# Shaping an antibody Fv against a Vibrio ASCH domain-containing protein

The target is an ASCH domain-containing protein from Vibrio: MCAANADCKALKSLQRLNKKHGVTSRIEECQSYLLPILFRPPYLGLESDFNTVRLGKAWAARVYVGQEVALIDKEGKQIGKAEVVRVESGDMPEMLAEHARYNHMMLDNPVVDYAQSLHKVLINCYGKLFVEANSGLSVIYLKRKRNK

The starting Fv, with its heavy chain (HC) and light chain (LC) each numbered sequentially: VH: EVQLQESGPSLVKPSQTLSLTCSVTGDLSTFDHWSWIRKFPGNKLEYMGYIMGVRNKLYHPSLKSRISITRDTSKNQYYLQLNSVTTEDTATYYCARDSEMYWGQGTSVTVSS VL: DIVLTQSPATLSVTPGDSVSLSCRASQSIFTILHWYQQKSHESPRLLIKYASKPASGIPSRFSGSGSGTDFTLSINSVETEDFGMYFCQQTRLSLLTFGGGTKLEIK

Here is the predicted structure of the unmutated complex.
Amino acid sequence: MCAANADCKALKSLQRLNKKHGVTSRIEECQSYLLPILFRPPYLGLESDFNTVRLGKAWAARVYVGQEVALIDKEGKQIGKAEVVRVESGDMPEMLAEHARYNHMMLDNPVVDYAQSLHKVLINCYGKLFVEANSGLSVIYLKRKRNK
Amino acid sequence: EVQLQESGPSLVKPSQTLSLTCSVTGDLSTFDHWSWIRKFPGNKLEYMGYIMGVRNKLYHPSLKSRISITRDTSKNQYYLQLNSVTTEDTATYYCARDSEMYWGQGTSVTVSS
Amino acid sequence: DIVLTQSPATLSVTPGDSVSLSCRASQSIFTILHWYQQKSHESPRLLIKYASKPASGIPSRFSGSGSGTDFTLSINSVETEDFGMYFCQQTRLSLLTFGGGTKLEIK
Repeated sequence: MCAANADCKALKSLQRLNKKHGVTSRIEECQSYLLPILFRPPYLGLESDFNTVRLGKAWAARVYVGQEVALIDKEGKQIGKAEVVRVESGDMPEMLAEHARYNHMMLDNPVVDYAQSLHKVLINCYGKLFVEANSGLSVIYLKRKRNK
Repeated sequence: EVQLQESGPSLVKPSQTLSLTCSVTGDLSTFDHWSWIRKFPGNKLEYMGYIMGVRNKLYHPSLKSRISITRDTSKNQYYLQLNSVTTEDTATYYCARDSEMYWGQGTSVTVSS
Repeated sequence: DIVLTQSPATLSVTPGDSVSLSCRASQSIFTILHWYQQKSHESPRLLIKYASKPASGIPSRFSGSGSGTDFTLSINSVETEDFGMYFCQQTRLSLLTFGGGTKLEIK
């Protein structure tokens, strides 16, 4: 649920270095550098379509609809791939109220108040002081790329 | 055109089970709140409940002992089963996709001897 | 449960009038309130989502406002096709609830 990831700018920089060395096999190296999105245990609801949330509004500016991403566990192992299908950001109370019900942590069991429940998850992940100091939330909707 | 379509009987006898099917076309997302809503005579609306995924279900408390919502992902359908109906279950029944706030056309069900 | 109370129950107007319909929530739902129009024997038509955002294809004479517990649907210059029932709906909590409706009828 808590993650920081590199963006495509870093991948484009690596492509320029490979071009400098005259690679005879033009392998699609940019496609091997999917933007990683890190998740921590428990890995609930990641096998389907879901959203993930990040503190602050900056994360929403780093991704775009149609972008393919890699879902990464806490040890760096790839859980799977997904496509970004919707990106939102805004003030935390509104973002929680509107989007919490489709967060991956909320998919397996019914929840009476999704916003309150996801807020508690954020506090458990980041600590109360850090969460309360942030006024914004980024919400990223992901469609899993699996054969099922 | 219509992405959700209700089907089932229009007349059910008291004490029987009402069974309805919602057939979904178009967008194939299976991880939304797929719900049933009914409108009573007199224009009162009641949210009956939803299903999401395999285990995430919620039912209106007044219906919890009699209601079942299930789905068949291979057929792109989900179902309402309401046991032990009475005349007070007479209503127009809608299926809905909650995230899009989109409703089916509705099917009228009368519970009568 | 969140109870939504709509007022008035009936609103009689002449085409061309501007009107406001009220929906009050029993507890804060932030902006997570939606407005529907329903004519006889039709399914509900989404007008306004999230208190103030028009749904696709909705005429500009419809607008919504409010947050917290008090919400308003406004119709600027009512047209003959606008008569019918209007419902508010909250989706903050997983058990969705509806207001009792306002009937907009010709005077």

All structures and binding effects here are computed predictions, and none has been measured.

## The binder's loops along target residues 106–114

The first variant, HC K57Q with LC F30L/S94G, ranks far lower than the starting design, which remains the baseline. LC S94 originally hydrogen-bonds to the backbone of target V111 and V112 and rests against target Y114, while the other two residues only graze the target. Glycine removes the hydroxyl and may loosen the loop, but the variant has no reliable bound model to confirm this.

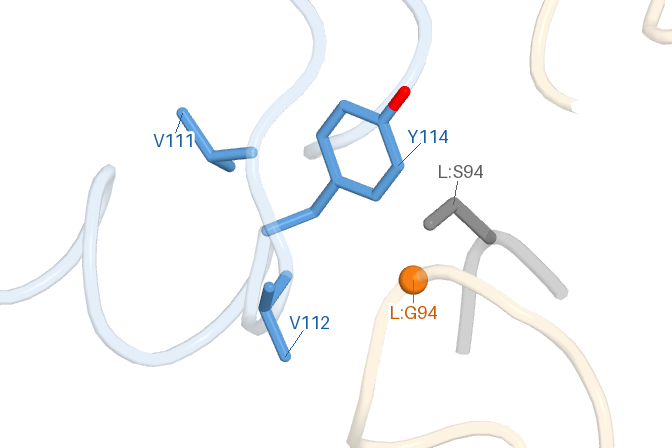
LC S94G beside target V111, V112 and Y114, with the old side chain gray, the new one orange and the target's residues blue. Only one of the repeated predictions is pictured each time, with dashes for its possible hydrogen bonds; a bond that most other predictions lack is treated as absent in the text.

LC T31G/R92E/L93G also ranks far worse. In the baseline, LC R92 forms a salt bridge with target D113, LC L93 lies against the same aspartate, and LC T31 brushes target E94. The variant cannot be placed with confidence, though charge repulsion and lost packing are plausible causes.

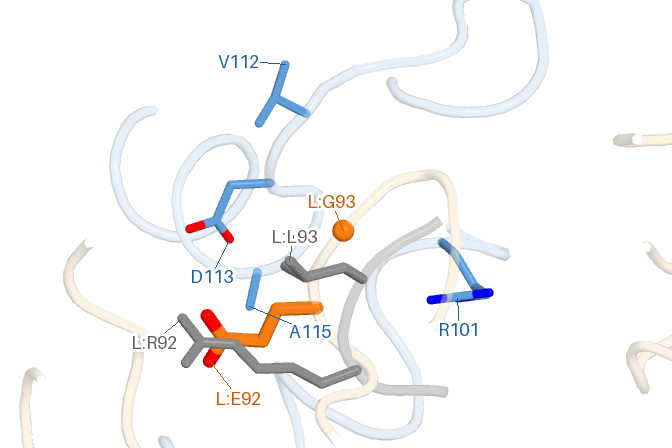
LC R92E/L93G near target R101, V112, D113 and A115.

HC N56F with LC T31K/L93W is predicted to be very harmful. The amide of HC N56 hydrogen-bonds to the backbone of target M106, L107 and N109, which a phenyl ring cannot do. Tryptophan may also crowd target D113, but the bound geometry is again uncertain.

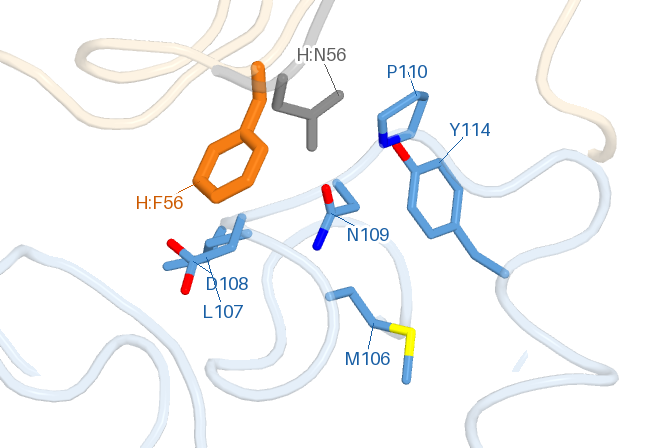
HC N56F, laid onto the earlier design's pose, beside target M106 through P110.

With HC R55K/N56L and LC T31P, predicted binding is greatly reduced. HC L56 fits against target L107, N109 and P110 but makes none of the asparagine's hydrogen bonds, and the other substitutions give up only glancing contacts. A new salt bridge from LC K53 to target E94 does not rescue the variant. The target's exposed backbone seems to need a polar partner.

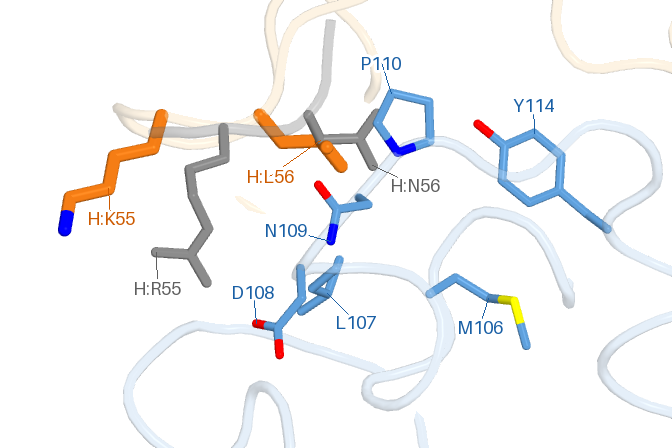
HC R55K/N56L beside target M106 through P110.

## HC CDR2 and the target surface around R101

HC T30S/M52R ranks far higher and becomes the baseline. HC M52 offers only packing, against target Y102 and L107. Arginine keeps the L107 contact and adds hydrogen bonds to the backbone of target R101 and M106. HC S30 lightly meets target S48, while HC F31 leaves that serine for target F50, Y102 and Y141. Hydrogen bonds from HC D32 to target Y102 and from HC Y50 to target Y114 disappear. A long donor reaching backbone carbonyls plausibly explains the gain, although the two substitutions cannot be separated.

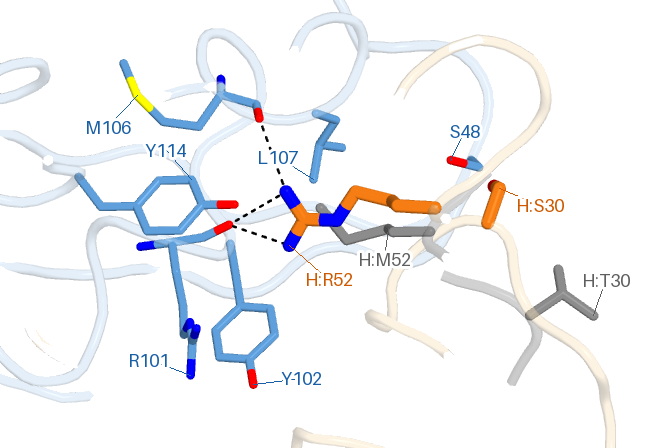
HC T30S/M52R with target S48, R101, Y102, M106 and L107.

HC R52Y/K57P with LC S94N is predicted to destabilize the complex strongly. HC Y52 lies against target Y102 and L107, as methionine does, without arginine's backbone bonds. HC P57 loses a faint contact with target P110, and neighboring HC N56 loses its bond to target L107. LC N94 preserves the bonds to target V111 and V112, so the contacts point mainly to the HC loop.

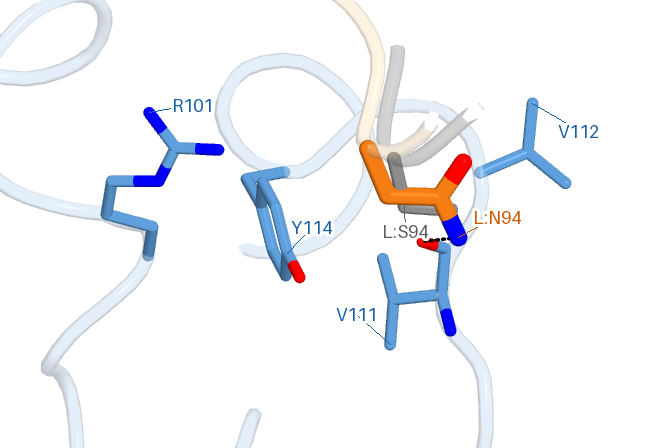
LC S94N among target R101, V111, V112 and Y114.

## LC CDR3 and its neighbors around target P110–A115

LC F30Y/R92N/L93S improves predicted binding and is carried forward into the baseline. LC F30 has no lasting contact, whereas tyrosine hydrogen-bonds to target D113 and touches target A115. LC N92 trades the salt bridge for hydrogen bonds to target D113 and the backbone of target Y114 and A115. LC S93 stays against target V112, and its backbone bonds to target R101. The whole pose shifts, bringing HC F31 onto target V85, L142 and K143, so the benefit may be spread across both chains.

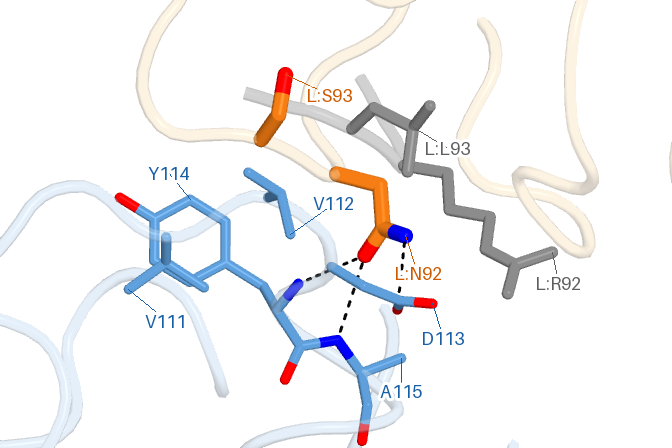
LC R92N/L93S along target V111 through A115.

HC L58F/S99P leaves predicted binding essentially unchanged and is not kept. Phenylalanine covers target P110 as leucine does. Proline turns a marginal contact with target Y102 into firmer packing, while LC Y50 loses touch with target A97.

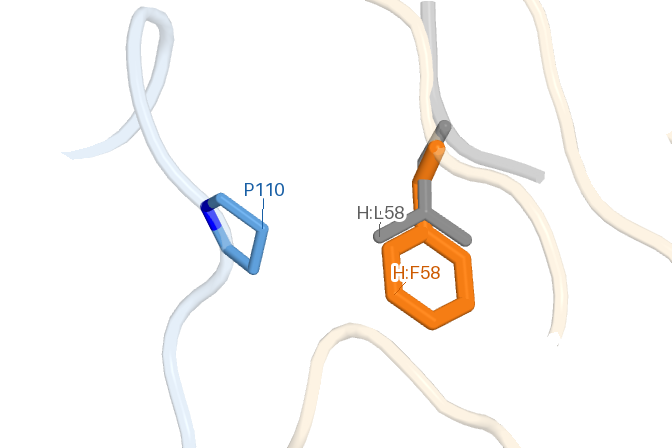
HC L58F against target P110.

Pairing HC L58F with LC L96I is predicted to be harmless but no better, so the baseline stands. The contact with target P110 persists, and isoleucine only skims target R101, where leucine packs. Extra bulk at HC 58 appears to add little.

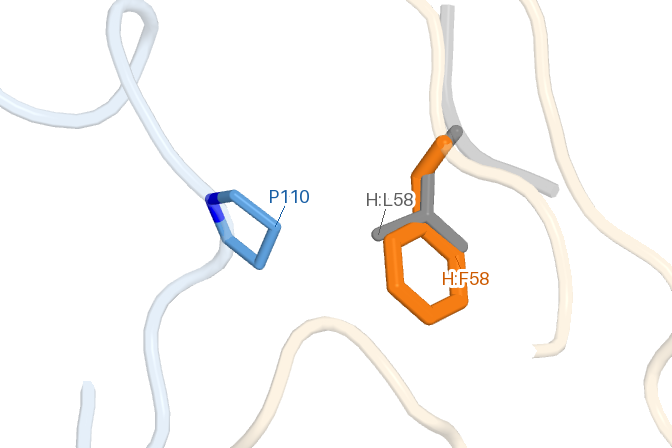
Target P110 beside the HC L58F substitution.

HC S30E with LC S94R ranks far lower. HC E30 puts a negative charge close to target D49. LC R94 reaches the backbone of target N109 but gives up serine's side-chain bonds to target V111 and Y114, and both it and HC L58 come away from target P110. Repulsion, crowding or both could be responsible.

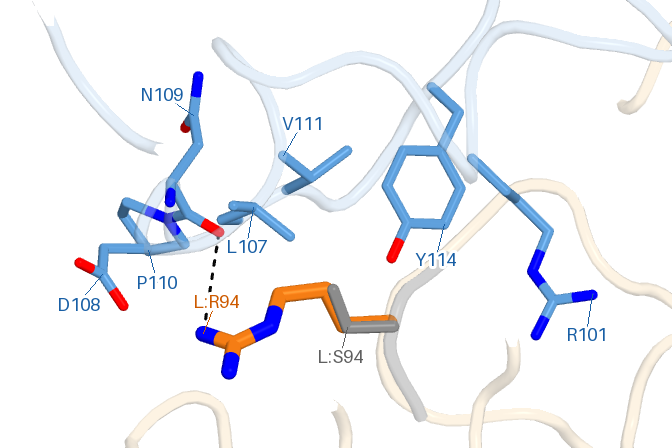
LC S94R near target N109, P110, V111 and Y114.

## The flanks at HC CDR1 and LC CDR2

HC F31L/L58A with LC T31S ranks about level with the baseline and is not adopted. HC L31 keeps target D49, F50 and Y141 and exchanges target V85, L142 and K143 for Y102. HC A58 still meets target P110, and LC 31 remains marginal. New hydrogen bonds from HC S29 to target D49 and from HC H33 to target Y114 may offset the losses, which include the bond from HC R52 to the backbone of target D49.

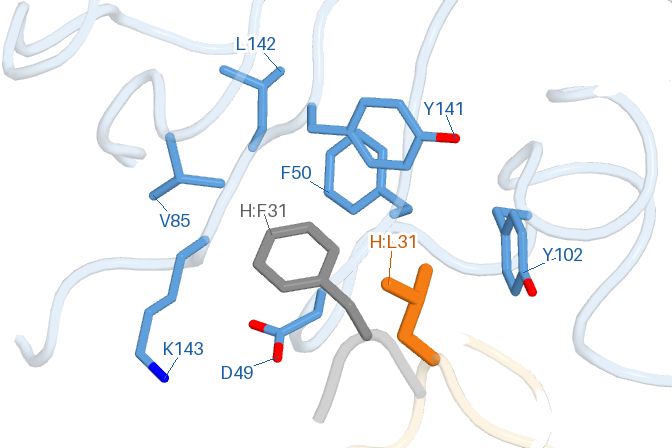
HC F31L among target D49, F50, V85, Y102 and Y141 through K143.

LC Q27M/K53T is predicted to be neutral, leaving the baseline in place. Threonine loses the salt bridges from LC K53 to target E94 and E98, while either residue at LC 27 hardly reaches the target. These bridges may be worth little, as is common when water competes for the charges.

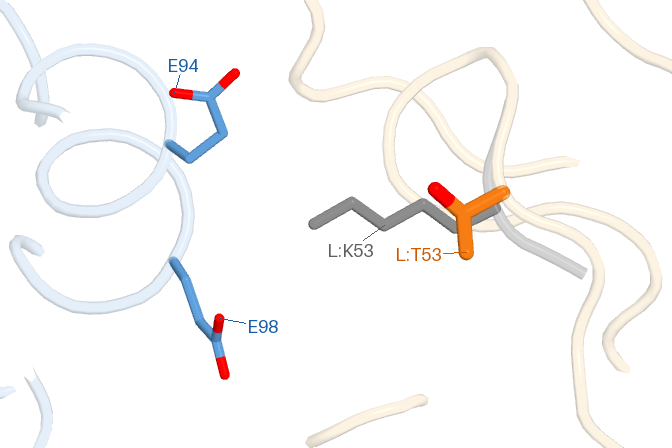
LC K53T opposite target E94 and E98.

## LC CDR3 between target R101 and Y114

LC Y30W/N92E/L96A ranks lower. Tryptophan spreads over target P93, L96, A115, Q116 and H119 but drops tyrosine's bond to target D113. LC E92 also stops bonding to that aspartate, though it holds the nearby target backbone. LC A96 no longer reaches target R101. The broader contact apparently fails to repay these losses.

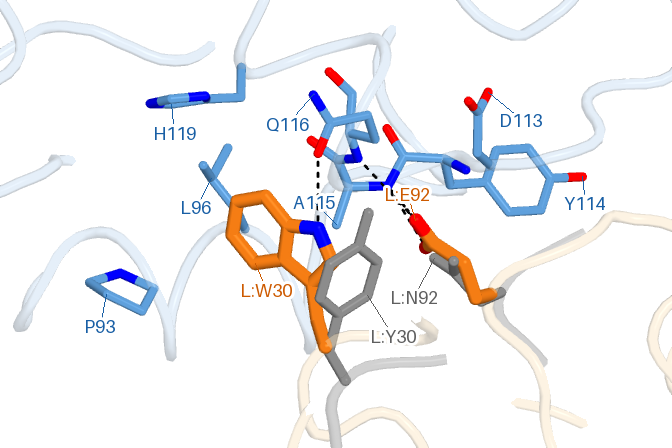
LC Y30W/N92E with target P93, L96, D113 through Q116 and H119.

Predicted binding is also reduced by LC S93G/L96A. Glycine keeps the backbone bond to target R101 but leaves target V112, and alanine again loses leucine's packing on R101. The salt bridge from HC D98 to target R101 disappears, as do the side-chain bonds from LC N92 to the backbone of target Y114 and A115. The trimmed side chains may help hold their neighbors in position.

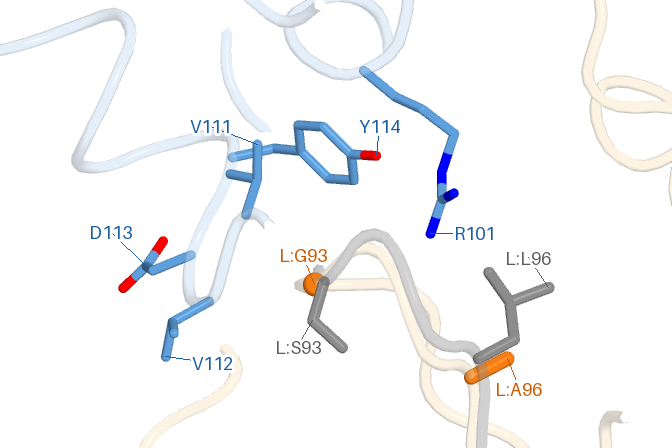
LC S93G/L96A near target R101 and V111 through Y114.

HC R52L with LC K53S/S94D ranks far worse. No dependable complex emerges, so only the baseline offers clues. Leucine cannot reproduce the bond from HC R52 to the backbone of target D49, and aspartate brings a charge into the snug site of LC S94. Losing LC K53 probably matters less, since threonine is tolerated there.

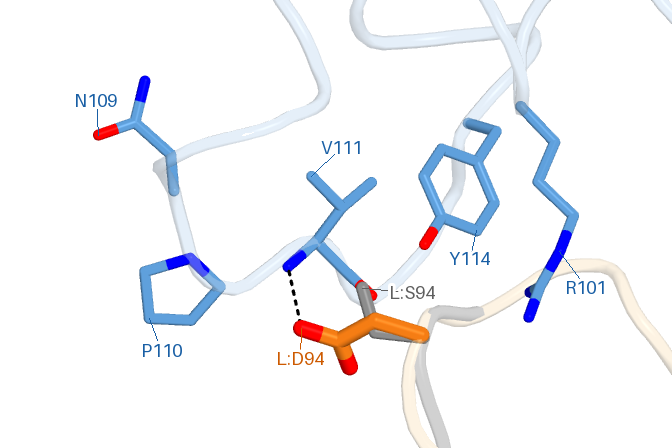
LC S94D with target R101, N109 through V111 and Y114.

HC N56I with LC N92E/S94A is predicted to be strongly destabilizing. Isoleucine touches target L107 without bonding to its backbone. LC E92 sits close to the like-charged target D113, and LC A94 lacks the hydroxyl that bonds to target V111 and Y114. HC F31 also withdraws from target F50, L142 and K143. Any of these changes could contribute.

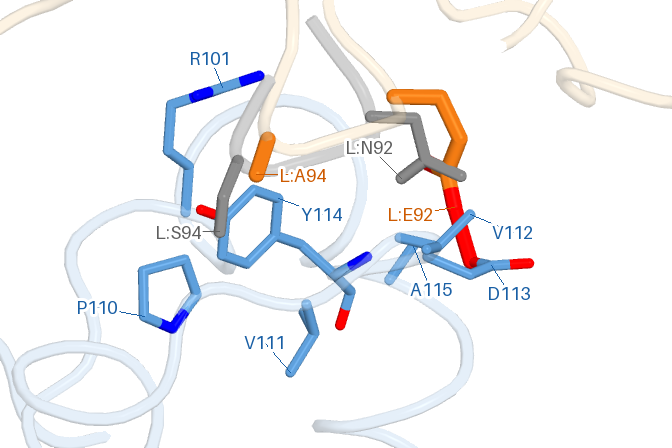
LC N92E/S94A beside target R101 and P110 through A115.

## The interface as a whole

The best design carries HC T30S/M52R and LC F30Y/R92N/L93S, and it ranks far higher than the start: VH: EVQLQESGPSLVKPSQTLSLTCSVTGDLSSFDHWSWIRKFPGNKLEYMGYIRGVRNKLYHPSLKSRISITRDTSKNQYYLQLNSVTTEDTATYYCARDSEMYWGQGTSVTVSS VL: DIVLTQSPATLSVTPGDSVSLSCRASQSIYTILHWYQQKSHESPRLLIKYASKPASGIPSRFSGSGSGTDFTLSINSVETEDFGMYFCQQTNSSLLTFGGGTKLEIK

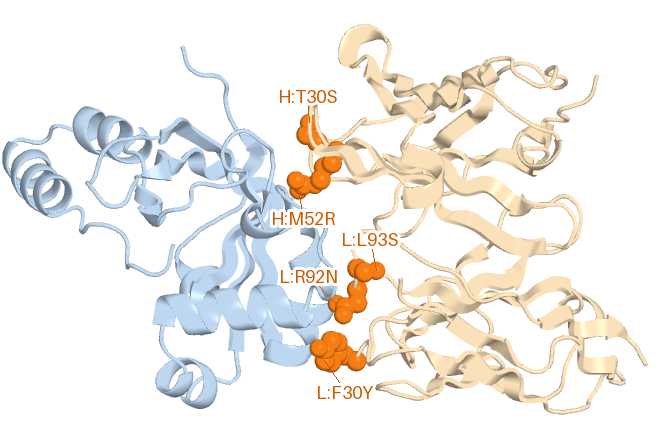
The final complex, with the target pale blue, the binder pale orange and the side chains that differ from the start as orange spheres.

The predictions favor a binder that hydrogen-bonds to this target's exposed backbone, though every variant combines substitutions and each preference is therefore an inference. The favored residues are arginine at HC 52, asparagine at HC 56 and LC 92, and a compact serine at LC 94. Tyrosine at LC 30 supplies a further donor to target D113.

Packing requirements look looser. Phenylalanine or leucine serves at HC 31, and leucine or isoleucine at LC 96 beside target R101. HC 58 accepts small or large nonpolar side chains, and the salt bridges of LC K53 appear dispensable.

The predictions disfavor hydrophobic replacements at HC 52 and HC 56, and every tested replacement of LC S94. They also argue against glutamate at HC 30 or LC 92, near target D49 and D113 respectively, and against shrinking LC 93 to glycine or LC 96 to alanine.